# Designing a nanobody against an ABM domain-containing protein

The target is an ABM domain-containing protein from a Marinimicrobia bacterium.

Target sequence: MHCRITKINHKPDSIDDLLEYLKSVESDVNSIEGLHSVTMVNISETESIAFSEYENEEQMNNAGKKYREIMGGMAQYFSGPPEMSNGDAVWSWSK

Starting nanobody, numbered sequentially along the chain: QVQLQESGGGLVQAGDSLRLSCAASGRTLDDSPMGWFRQAPGKEREFVAGIGWSLTSTHYADFVKGRFTISRDNVKNTVYLQMNSLKPEDTAVYYCAAIKFVPTDNRLKLLEYWGQGTQVTVSS

Co-folded model of the target and the binder:
């Protein structure tokens, strides 16, 4: 599994608008080949982190256009540029 | 570079329909969502509707309440706003916009493109 981590810097009071937007694009998220999961964690009034898991790095790279287009639909709520990193999932556990 | 040109505005009566068009020039836009915004005199610009080129989902402001429909034609690189059951409150300049994120190192640089606007006036 290969993962993307995105830090979203957003305006105060925007989390509900971000979540409403994300609900509106769920079918497009579901259509991304190789995407296994996405979790967004709200850390503060102005910060959230999205964690996504892909089958492999090639599938993550192939999703780049849809990823940027989905991010673009949230841009009106951002207070600064999103920051990204990616890497292999070297340990995973779930019940 | 993206250039956007709106058309289809005009003067109509309450209850009428209008269809706005936004032609995007020349470049592939499959990672640049499009949207409509409006600005009435003395008010701030507000979001109306959004659509992606490679996405199937659409997004609307609450005040639309099913009266407007956003759509696209990928061959013509054109986005449309079908406005039905128009009210005097819908009177505004309607702007087309595109949002593009460009990856740079570990960040996404934001580029915004705006049209010049088209006037919609709804008389009672």
């Amino acid at each position: 599994m290969h993962c993307r981590i995105t830090k979203i810097n957003h305006k105060p009071d925007s989390i509900d608008d971000l979540l409403e937007y994300l609900k509106s694009v769920e079918s497009d998220v579901n259509s991304i080949e190789g995407l296994h999961s996405v979790t967004m964690v709200n850390i503060s009034e102005t910060e959230s982190i999205a964690f996504s898991e892909y089958e492999n790095e090639e599938q993550m790279n192939n999703a780049g256009k849809k990823y940027r287009e989905i991010m673009g639909g949230m841009a009106q709520y951002f207070s600064g540029p999103p920051e990204m990193s990616n890497g292999d999932a070297v340990w995973s556990w779930s019940k | 570079q993206v250039q956007l040109q709106e058309s289809g505005g005009g003067l109509v009566q309450a209850g009428d329909s209008l269809r706005l068009s936004c032609a995007a020039s020349g470049r592939t836009l499959d990672d640049s969502p499009m949207g409509w915004f409006r600005q009435a005199p003395g008010k701030e610009r507000e979001f109306v509707a959004g659509i992606g080129w490679s996405l199937t989902s659409t997004h609307y402001a609450d005040f639309v309440k099913g009266r407007f429909t956003i759509s696209r034609d990928n061959v013509k690189n054109t986005v449309y706003l079908q406005m039905n059951s128009l009210k005097p409150e819908d009177t505004a300049v309607y702007y087309c916009a595109a949002i593009k994120f460009v990856p740079t190192d570990n960040r996404l640089k934001l580029l915004e493109y705006w049209g010049q606007g088209t006037q919609v006036t709804v008389s009672s």

All structures and outcomes here are computed predictions, and none has been tested by experiment.

## Threonine in place of Ser54

With threonine in place of Ser54, the modelled complex appears more stable than the starting one. Either residue, in CDR2, hydrogen-bonds to the target's Glu69 through backbone and side chain, but the binder's neighbouring Leu55 now also rests against target Lys66. The added methyl group may steady the loop while preserving the hydroxyl. This mutant becomes the current lead.

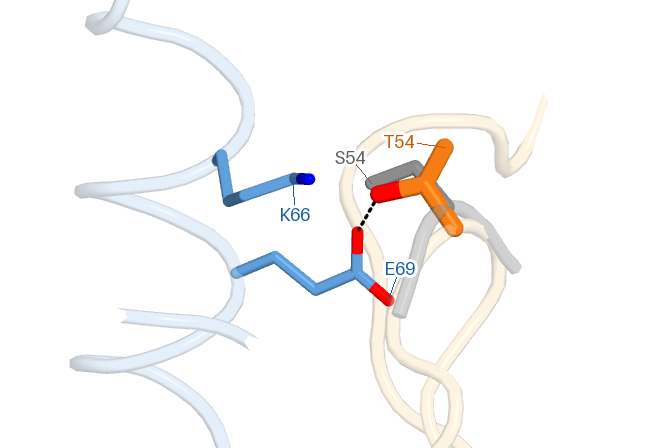
Threonine (orange) in place of Ser54 (gray), with the target's Lys66 and Glu69 in blue. Each close-up shows one of several predicted models, with close polar atoms joined by dashes; the text goes by what most predictions agree on, which may be fewer bonds.

## Isoleucine in place of Asp31

In silico, isoleucine in place of Asp31 should sharply lower affinity. This CDR1 aspartate lies against the target's Lys65 in the current lead, whereas the mutant cannot be placed reliably on the target. A hydrophobic side chain probably suits this positively charged patch poorly, and Asp31 stays.

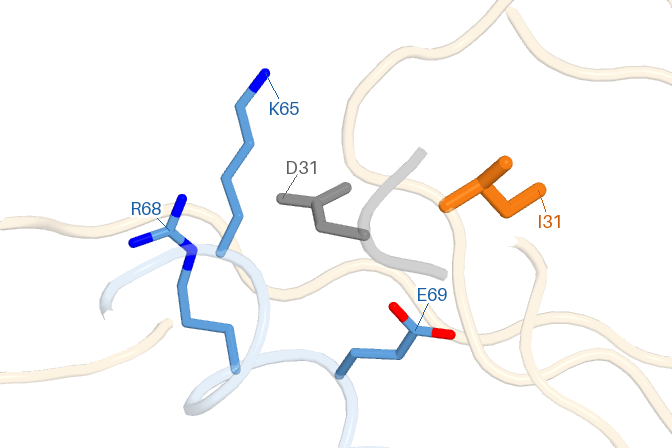
Isoleucine in place of Asp31, laid onto the earlier design's pose, with target Lys65, Arg68 and Glu69.

## Glutamate in place of Lys109

The mutant with glutamate in place of Lys109 looks, as modelled, like neither a better nor a worse binder than the current lead. Neither residue makes lasting contact with the target from this CDR3 position, which may be why reversing the charge is tolerated. The change is not kept.

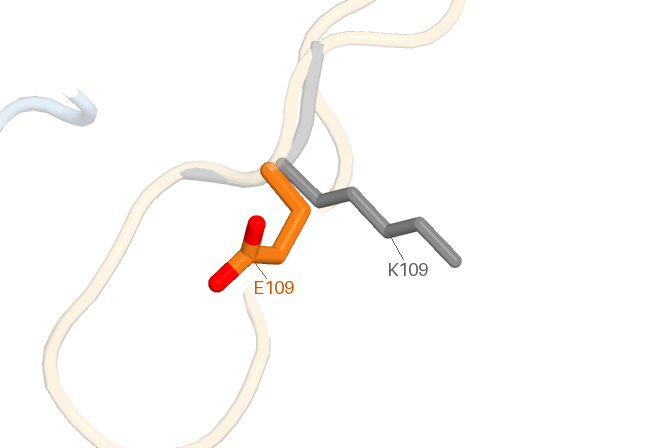
Glutamate in place of Lys109, with no target residue near enough to draw.

## Tryptophan in place of Asn106

Tryptophan in place of Asn106 seems to diminish predicted affinity greatly. The backbone hydrogen bond from this CDR3 position to target Met84 survives, the binder's Arg107 gains contact with target Pro81, and the binder's Asp62 is no longer near the like charge of target Glu20. None of this explains the loss. Asn106 stays.

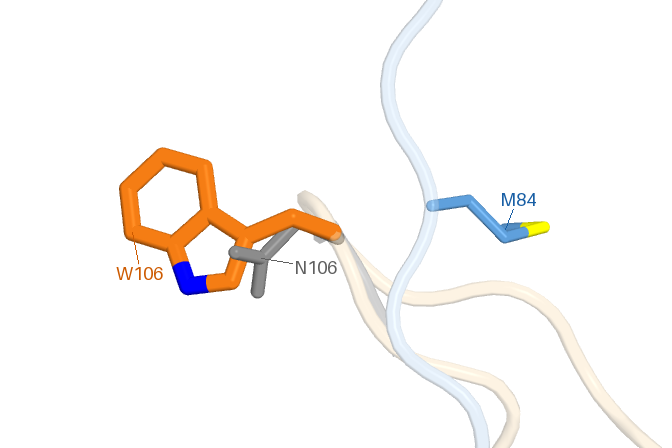
Tryptophan in place of Asn106, beside target Met84.

## Glutamate in place of Asp30, tyrosine in place of Pro103

Carrying glutamate in place of Asp30 and tyrosine in place of Pro103, the modelled complex appears far less stable than the current lead's. In the lead, Asp30 of CDR1 forms a salt bridge with target Lys65, and Pro103 of CDR3 leans on target Arg68. The mutant has no dependable binding geometry. The longer acid or the loss of proline's rigidity could be responsible, and both changes are dropped.

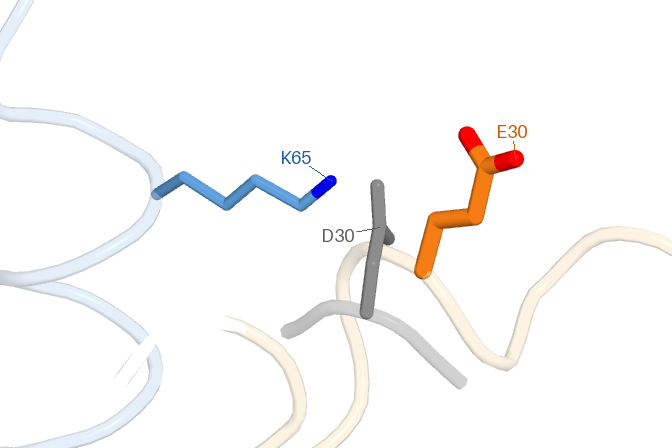
Glutamate in place of Asp30, beside target Lys65.

## Leucine in place of His59

By computation, leucine in place of His59 should lower affinity. In the current lead this CDR2 histidine touches the target's Glu20 and Tyr21, while leucine reaches only Tyr21. A flat, polar ring plausibly suits a site shared by an acid and an aromatic residue better than an aliphatic group does. His59 is retained.

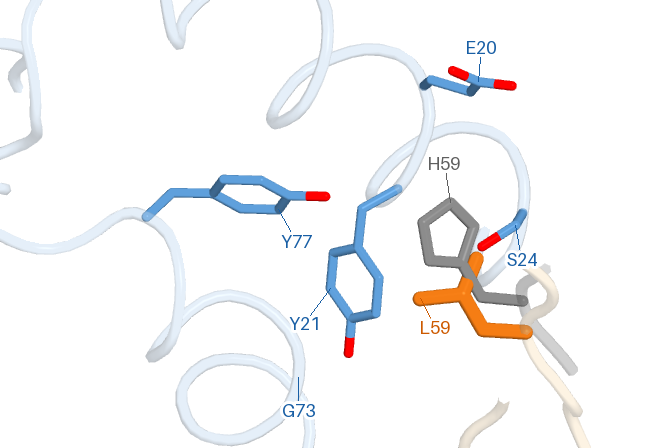
Leucine in place of His59, with target residues including Glu20, Tyr21 and Tyr77.

## Leucine in place of Gly52

The mutant with leucine in place of Gly52 is predicted to be a better binder than the current lead. Glycine only grazes the target's Glu69, whereas leucine settles against it. The new side chain probably fills spare room between CDR2 and the target helix. This mutant takes over as the lead.

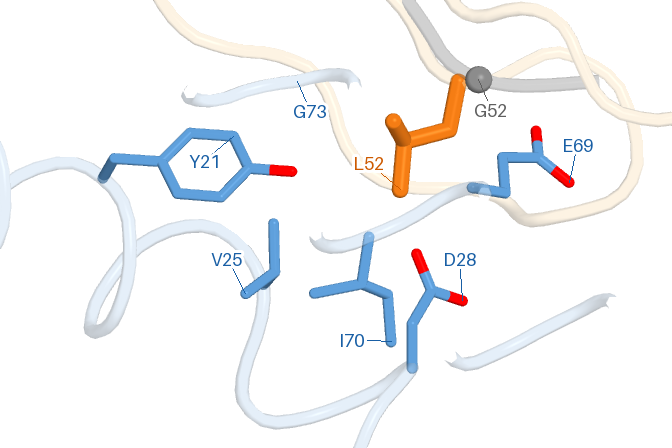
Leucine in place of Gly52, with target residues including Val25, Glu69 and Ile70.

## Aspartate in place of Ser32, tyrosine in place of Arg107

Together, aspartate in place of Ser32 and tyrosine in place of Arg107 seem to enhance predicted affinity. Position 32, in CDR1, has no persistent target contact before or after. In CDR3, tyrosine gives up arginine's salt bridge with target Glu83 but still lies against that residue and also meets target Pro81. Aromatic rings often sit well on proline, although neither change is tested alone. Both are carried forward.

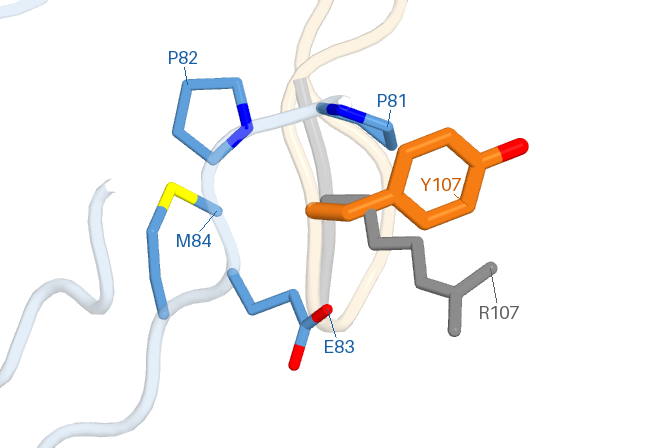
Tyrosine in place of Arg107, with target Pro81, Pro82, Glu83 and Met84.

## Threonine in place of Ser57

Carrying threonine in place of Ser57, the computed complex appears much less stable than the current lead's. This CDR2 serine touches target Val25 and hydrogen-bonds to target Asp28 and the backbone of target Ser24. Threonine keeps the side-chain bonds and presses against Ser24, but the bond from its own backbone to Asp28 is lost. The site may be too tight for another methyl group, and Ser57 stays.

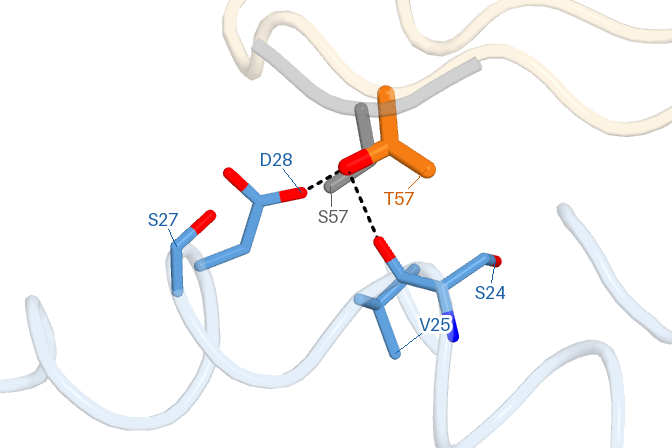
Threonine in place of Ser57, with target Ser24, Val25, Ser27 and Asp28.

## Glutamate in place of Thr104

In silico, glutamate in place of Thr104 should not appreciably alter affinity. This CDR3 threonine merely brushes target Met84, and glutamate finds no regular partner, so the position seems to contribute little. The current lead is unchanged.

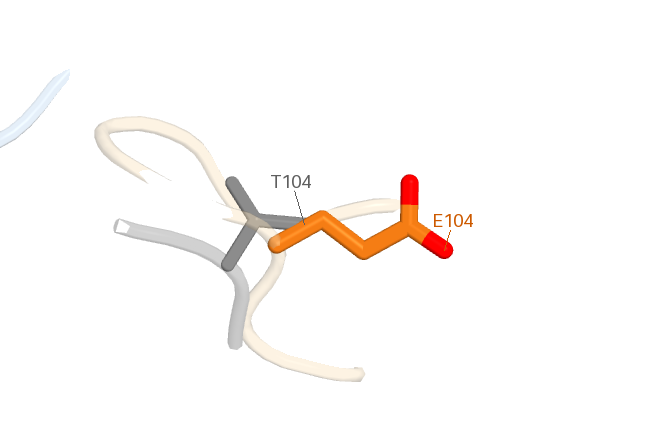
Glutamate in place of Thr104, with no target residue within drawing range.

## Glycine in place of Asn106

As modelled, the mutant with glycine in place of Asn106 looks about as good a binder as the current lead. The hydrogen bond to target Met84 joins backbone to backbone, so glycine makes it too. The asparagine side chain thus seems dispensable, and tryptophan's earlier cost may reflect its bulk. The lead keeps Asn106.

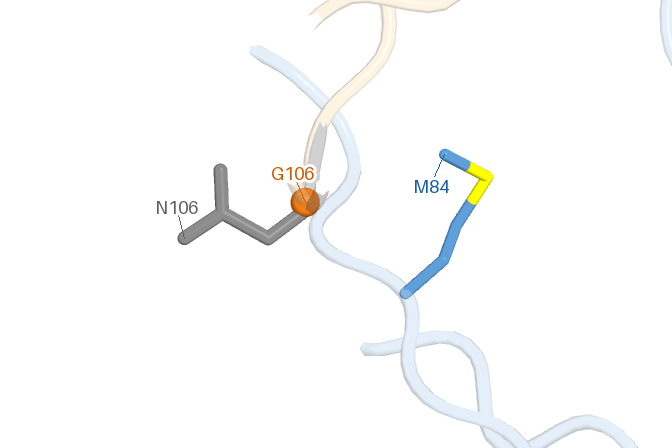
Glycine in place of Asn106, beside target Met84.

## Tyrosine in place of Pro33, isoleucine in place of Phe101

Tyrosine in place of Pro33 with isoleucine in place of Phe101 seems to leave predicted affinity intact. In CDR1, Tyr33 still covers target Gly72 and Gly73 and trades Glu69 for Tyr21. In CDR3, Ile101 loses target Ala75, Phe78 and Pro82 but gains Arg68. Other contacts shift too: the binder's Leu52 now reaches target Asp28 and Ile70, while its His59 loses a hydrogen bond to target Tyr77. Gains may offset losses, and neither change is adopted.

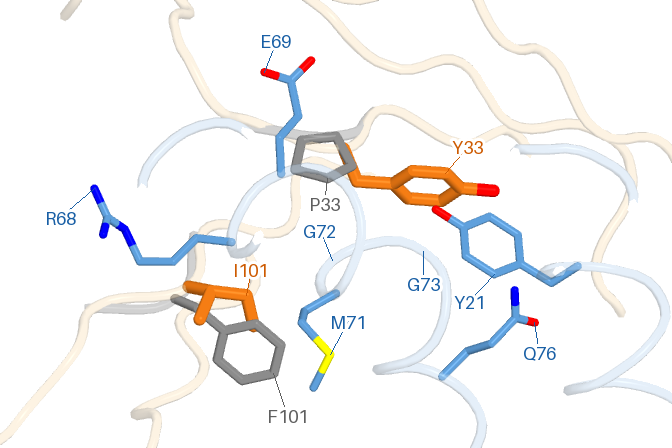
Tyrosine in place of Pro33 and isoleucine in place of Phe101, with target residues including Tyr21, Arg68 and Gly72.

## Glutamate in place of Asp31, isoleucine in place of Leu52

With glutamate in place of Asp31 and isoleucine in place of Leu52, the predicted complex appears far less stable than the current lead's. Position 31 switches its salt bridge from target Arg68 to Lys65, and the binder's Asp30 loses its own bridge to that lysine. Position 52 meets target Val25 instead of Glu69, and the binder's Trp53 and Thr54 lose their backbone hydrogen bonds to Glu69. Conservative changes can apparently unsettle a whole polar network, though either could be the cause. Both are discarded.

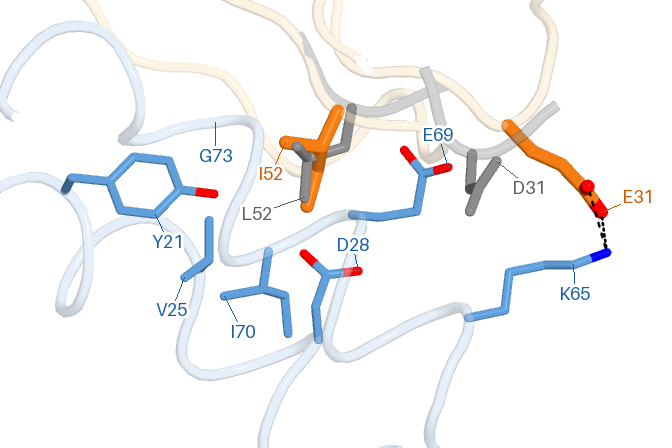
Glutamate in place of Asp31 and isoleucine in place of Leu52, with target residues including Val25, Lys65 and Glu69.

## Isoleucine in place of Phe101

By computation, isoleucine in place of Phe101 alone should lower affinity substantially. The phenyl ring spans the target's Met71, Gly72, Ala75, Phe78 and Pro82, while isoleucine reaches only Arg68 and Gly72. The binder's Ile99 and Leu110 pick up target Ala75 and Phe78 respectively, seemingly without replacing the ring. Since this change is tolerated alongside Tyr33, that tyrosine probably compensates for it. Phe101 stays.

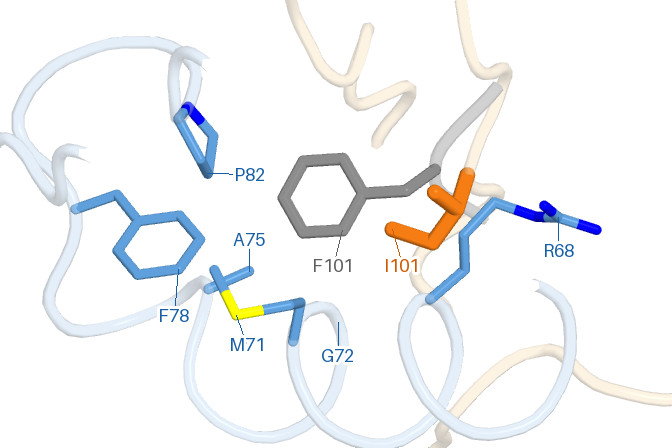
Isoleucine in place of Phe101, with target residues including Met71, Ala75, Phe78 and Pro82.

## Isoleucine in place of Ser57

The mutant with isoleucine in place of Ser57 looks, in the prediction, like a much worse binder than the current lead. No trustworthy arrangement on the target emerges. Isoleucine lacks the hydroxyl that bonds to target Ser24 and Asp28, and like threonine it branches close to the backbone, again suggesting a cramped site. The change is rejected.

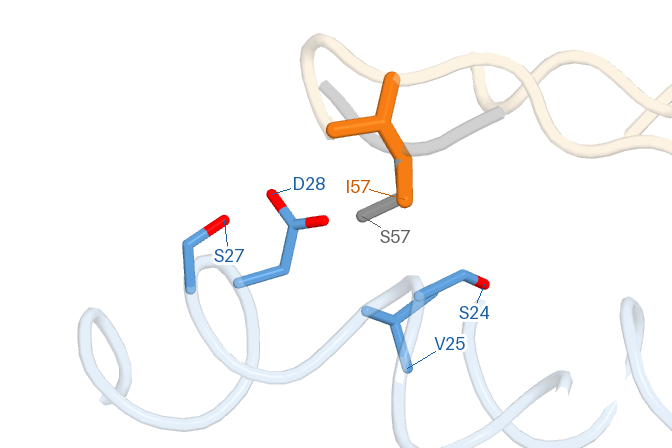
Isoleucine in place of Ser57, with target Ser24, Val25, Ser27 and Asp28.

## Serine in place of Thr104, asparagine in place of Leu108

Serine in place of Thr104 with asparagine in place of Leu108 seems to diminish predicted affinity severely. In the current lead, Leu108 of CDR3 nestles among target Tyr67, Arg68, Met71, Pro82 and Met84, whereas the mutant's placement is uncertain. A polar amide in this largely hydrophobic pocket is the likelier cause, since position 104 tolerates glutamate, but the pair cannot prove it. Neither change is kept.

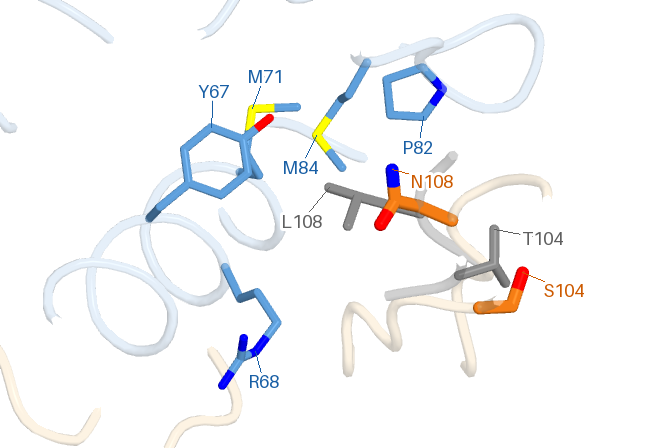
Serine in place of Thr104 and asparagine in place of Leu108, with target residues including Tyr67, Met71 and Met84.

## Phenylalanine in place of Leu108

Carrying phenylalanine in place of Leu108, the modelled complex appears far less stable than the current lead's. The backbone hydrogen bond with target Pro82 persists, but the side chain no longer fits against target Met71 or Pro82. The pocket seems to select for shape as well as hydrophobicity. Leu108 remains.

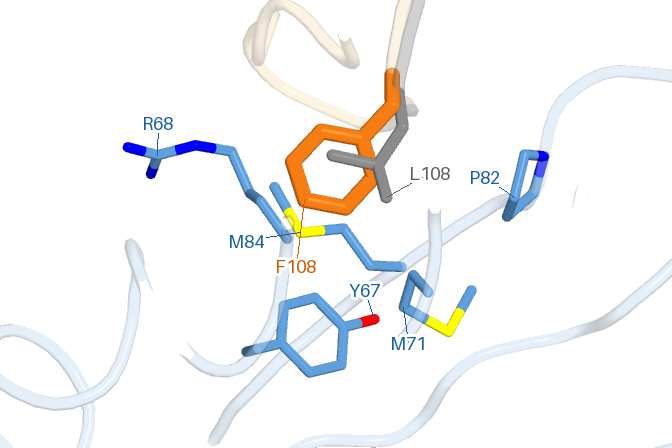
Phenylalanine in place of Leu108, with target Tyr67, Arg68, Met71, Pro82 and Met84.

## Histidine in place of Trp53

In silico, histidine in place of Trp53 should greatly lower affinity. This CDR2 position keeps its backbone hydrogen bond to target Glu69, yet the binder's Asp30 and Asp31 lose their salt bridges with target Lys65 and Arg68. The large indole may act indirectly, propping CDR1 in position. Trp53 is retained.

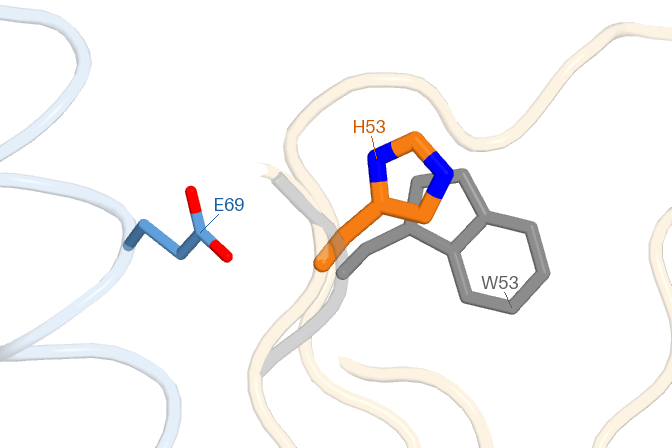
Histidine in place of Trp53, beside target Glu69.

## Threonine in place of Leu108

The mutant with threonine in place of Leu108 is predicted to be a far worse binder than the current lead. It settles into no convincing complex. Threonine is probably too short and polar to fill leucine's pocket around target Tyr67, Met71 and Met84, and the change is dropped.

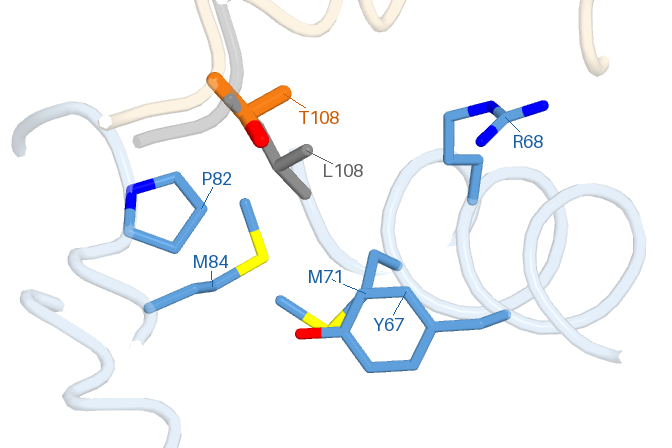
Threonine in place of Leu108, with target Tyr67, Arg68, Met71, Pro82 and Met84.

## The resulting design

The best design overall carries aspartate in place of Ser32, leucine in place of Gly52, threonine in place of Ser54 and tyrosine in place of Arg107. It is predicted to bind far better than the starting nanobody, and its interface is modelled with confidence.

Final sequence: QVQLQESGGGLVQAGDSLRLSCAASGRTLDDDPMGWFRQAPGKEREFVAGILWTLTSTHYADFVKGRFTISRDNVKNTVYLQMNSLKPEDTAVYYCAAIKFVPTDNYLKLLEYWGQGTQVTVSS

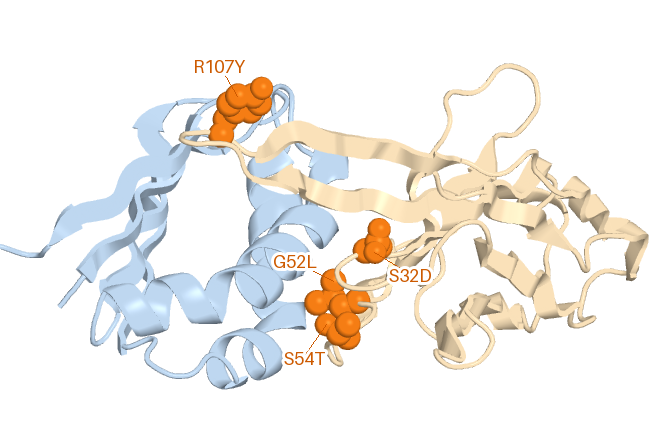
The whole final complex, target pale blue and binder pale orange, with side chains that differ from the start as orange spheres.

## What this target wants from a binder

In CDR3, the predictions favor well-fitted hydrophobic side chains: leucine at 108, in the pocket around target Met71 and Met84, and phenylalanine at 101, reaching to target Phe78. Tyrosine at 107 is favored in combination with aspartate at 32. Binder position 106 bonds through its backbone and accepts glycine, while 104 and 109 accept glutamate without benefit.

In CDR2, they favor leucine at 52 and threonine at 54 against target Glu69, tryptophan at 53, a small serine at 57 beside target Asp28, and histidine at 59. In CDR1, they favor keeping the aspartates at 30 and 31 opposite target Lys65 and Arg68.

They argue against polar residues or phenylalanine at binder position 108, branched side chains at 57, tryptophan at 106, histidine at 53, leucine at 59, isoleucine at 31, and removing the ring at 101 without a compensating change.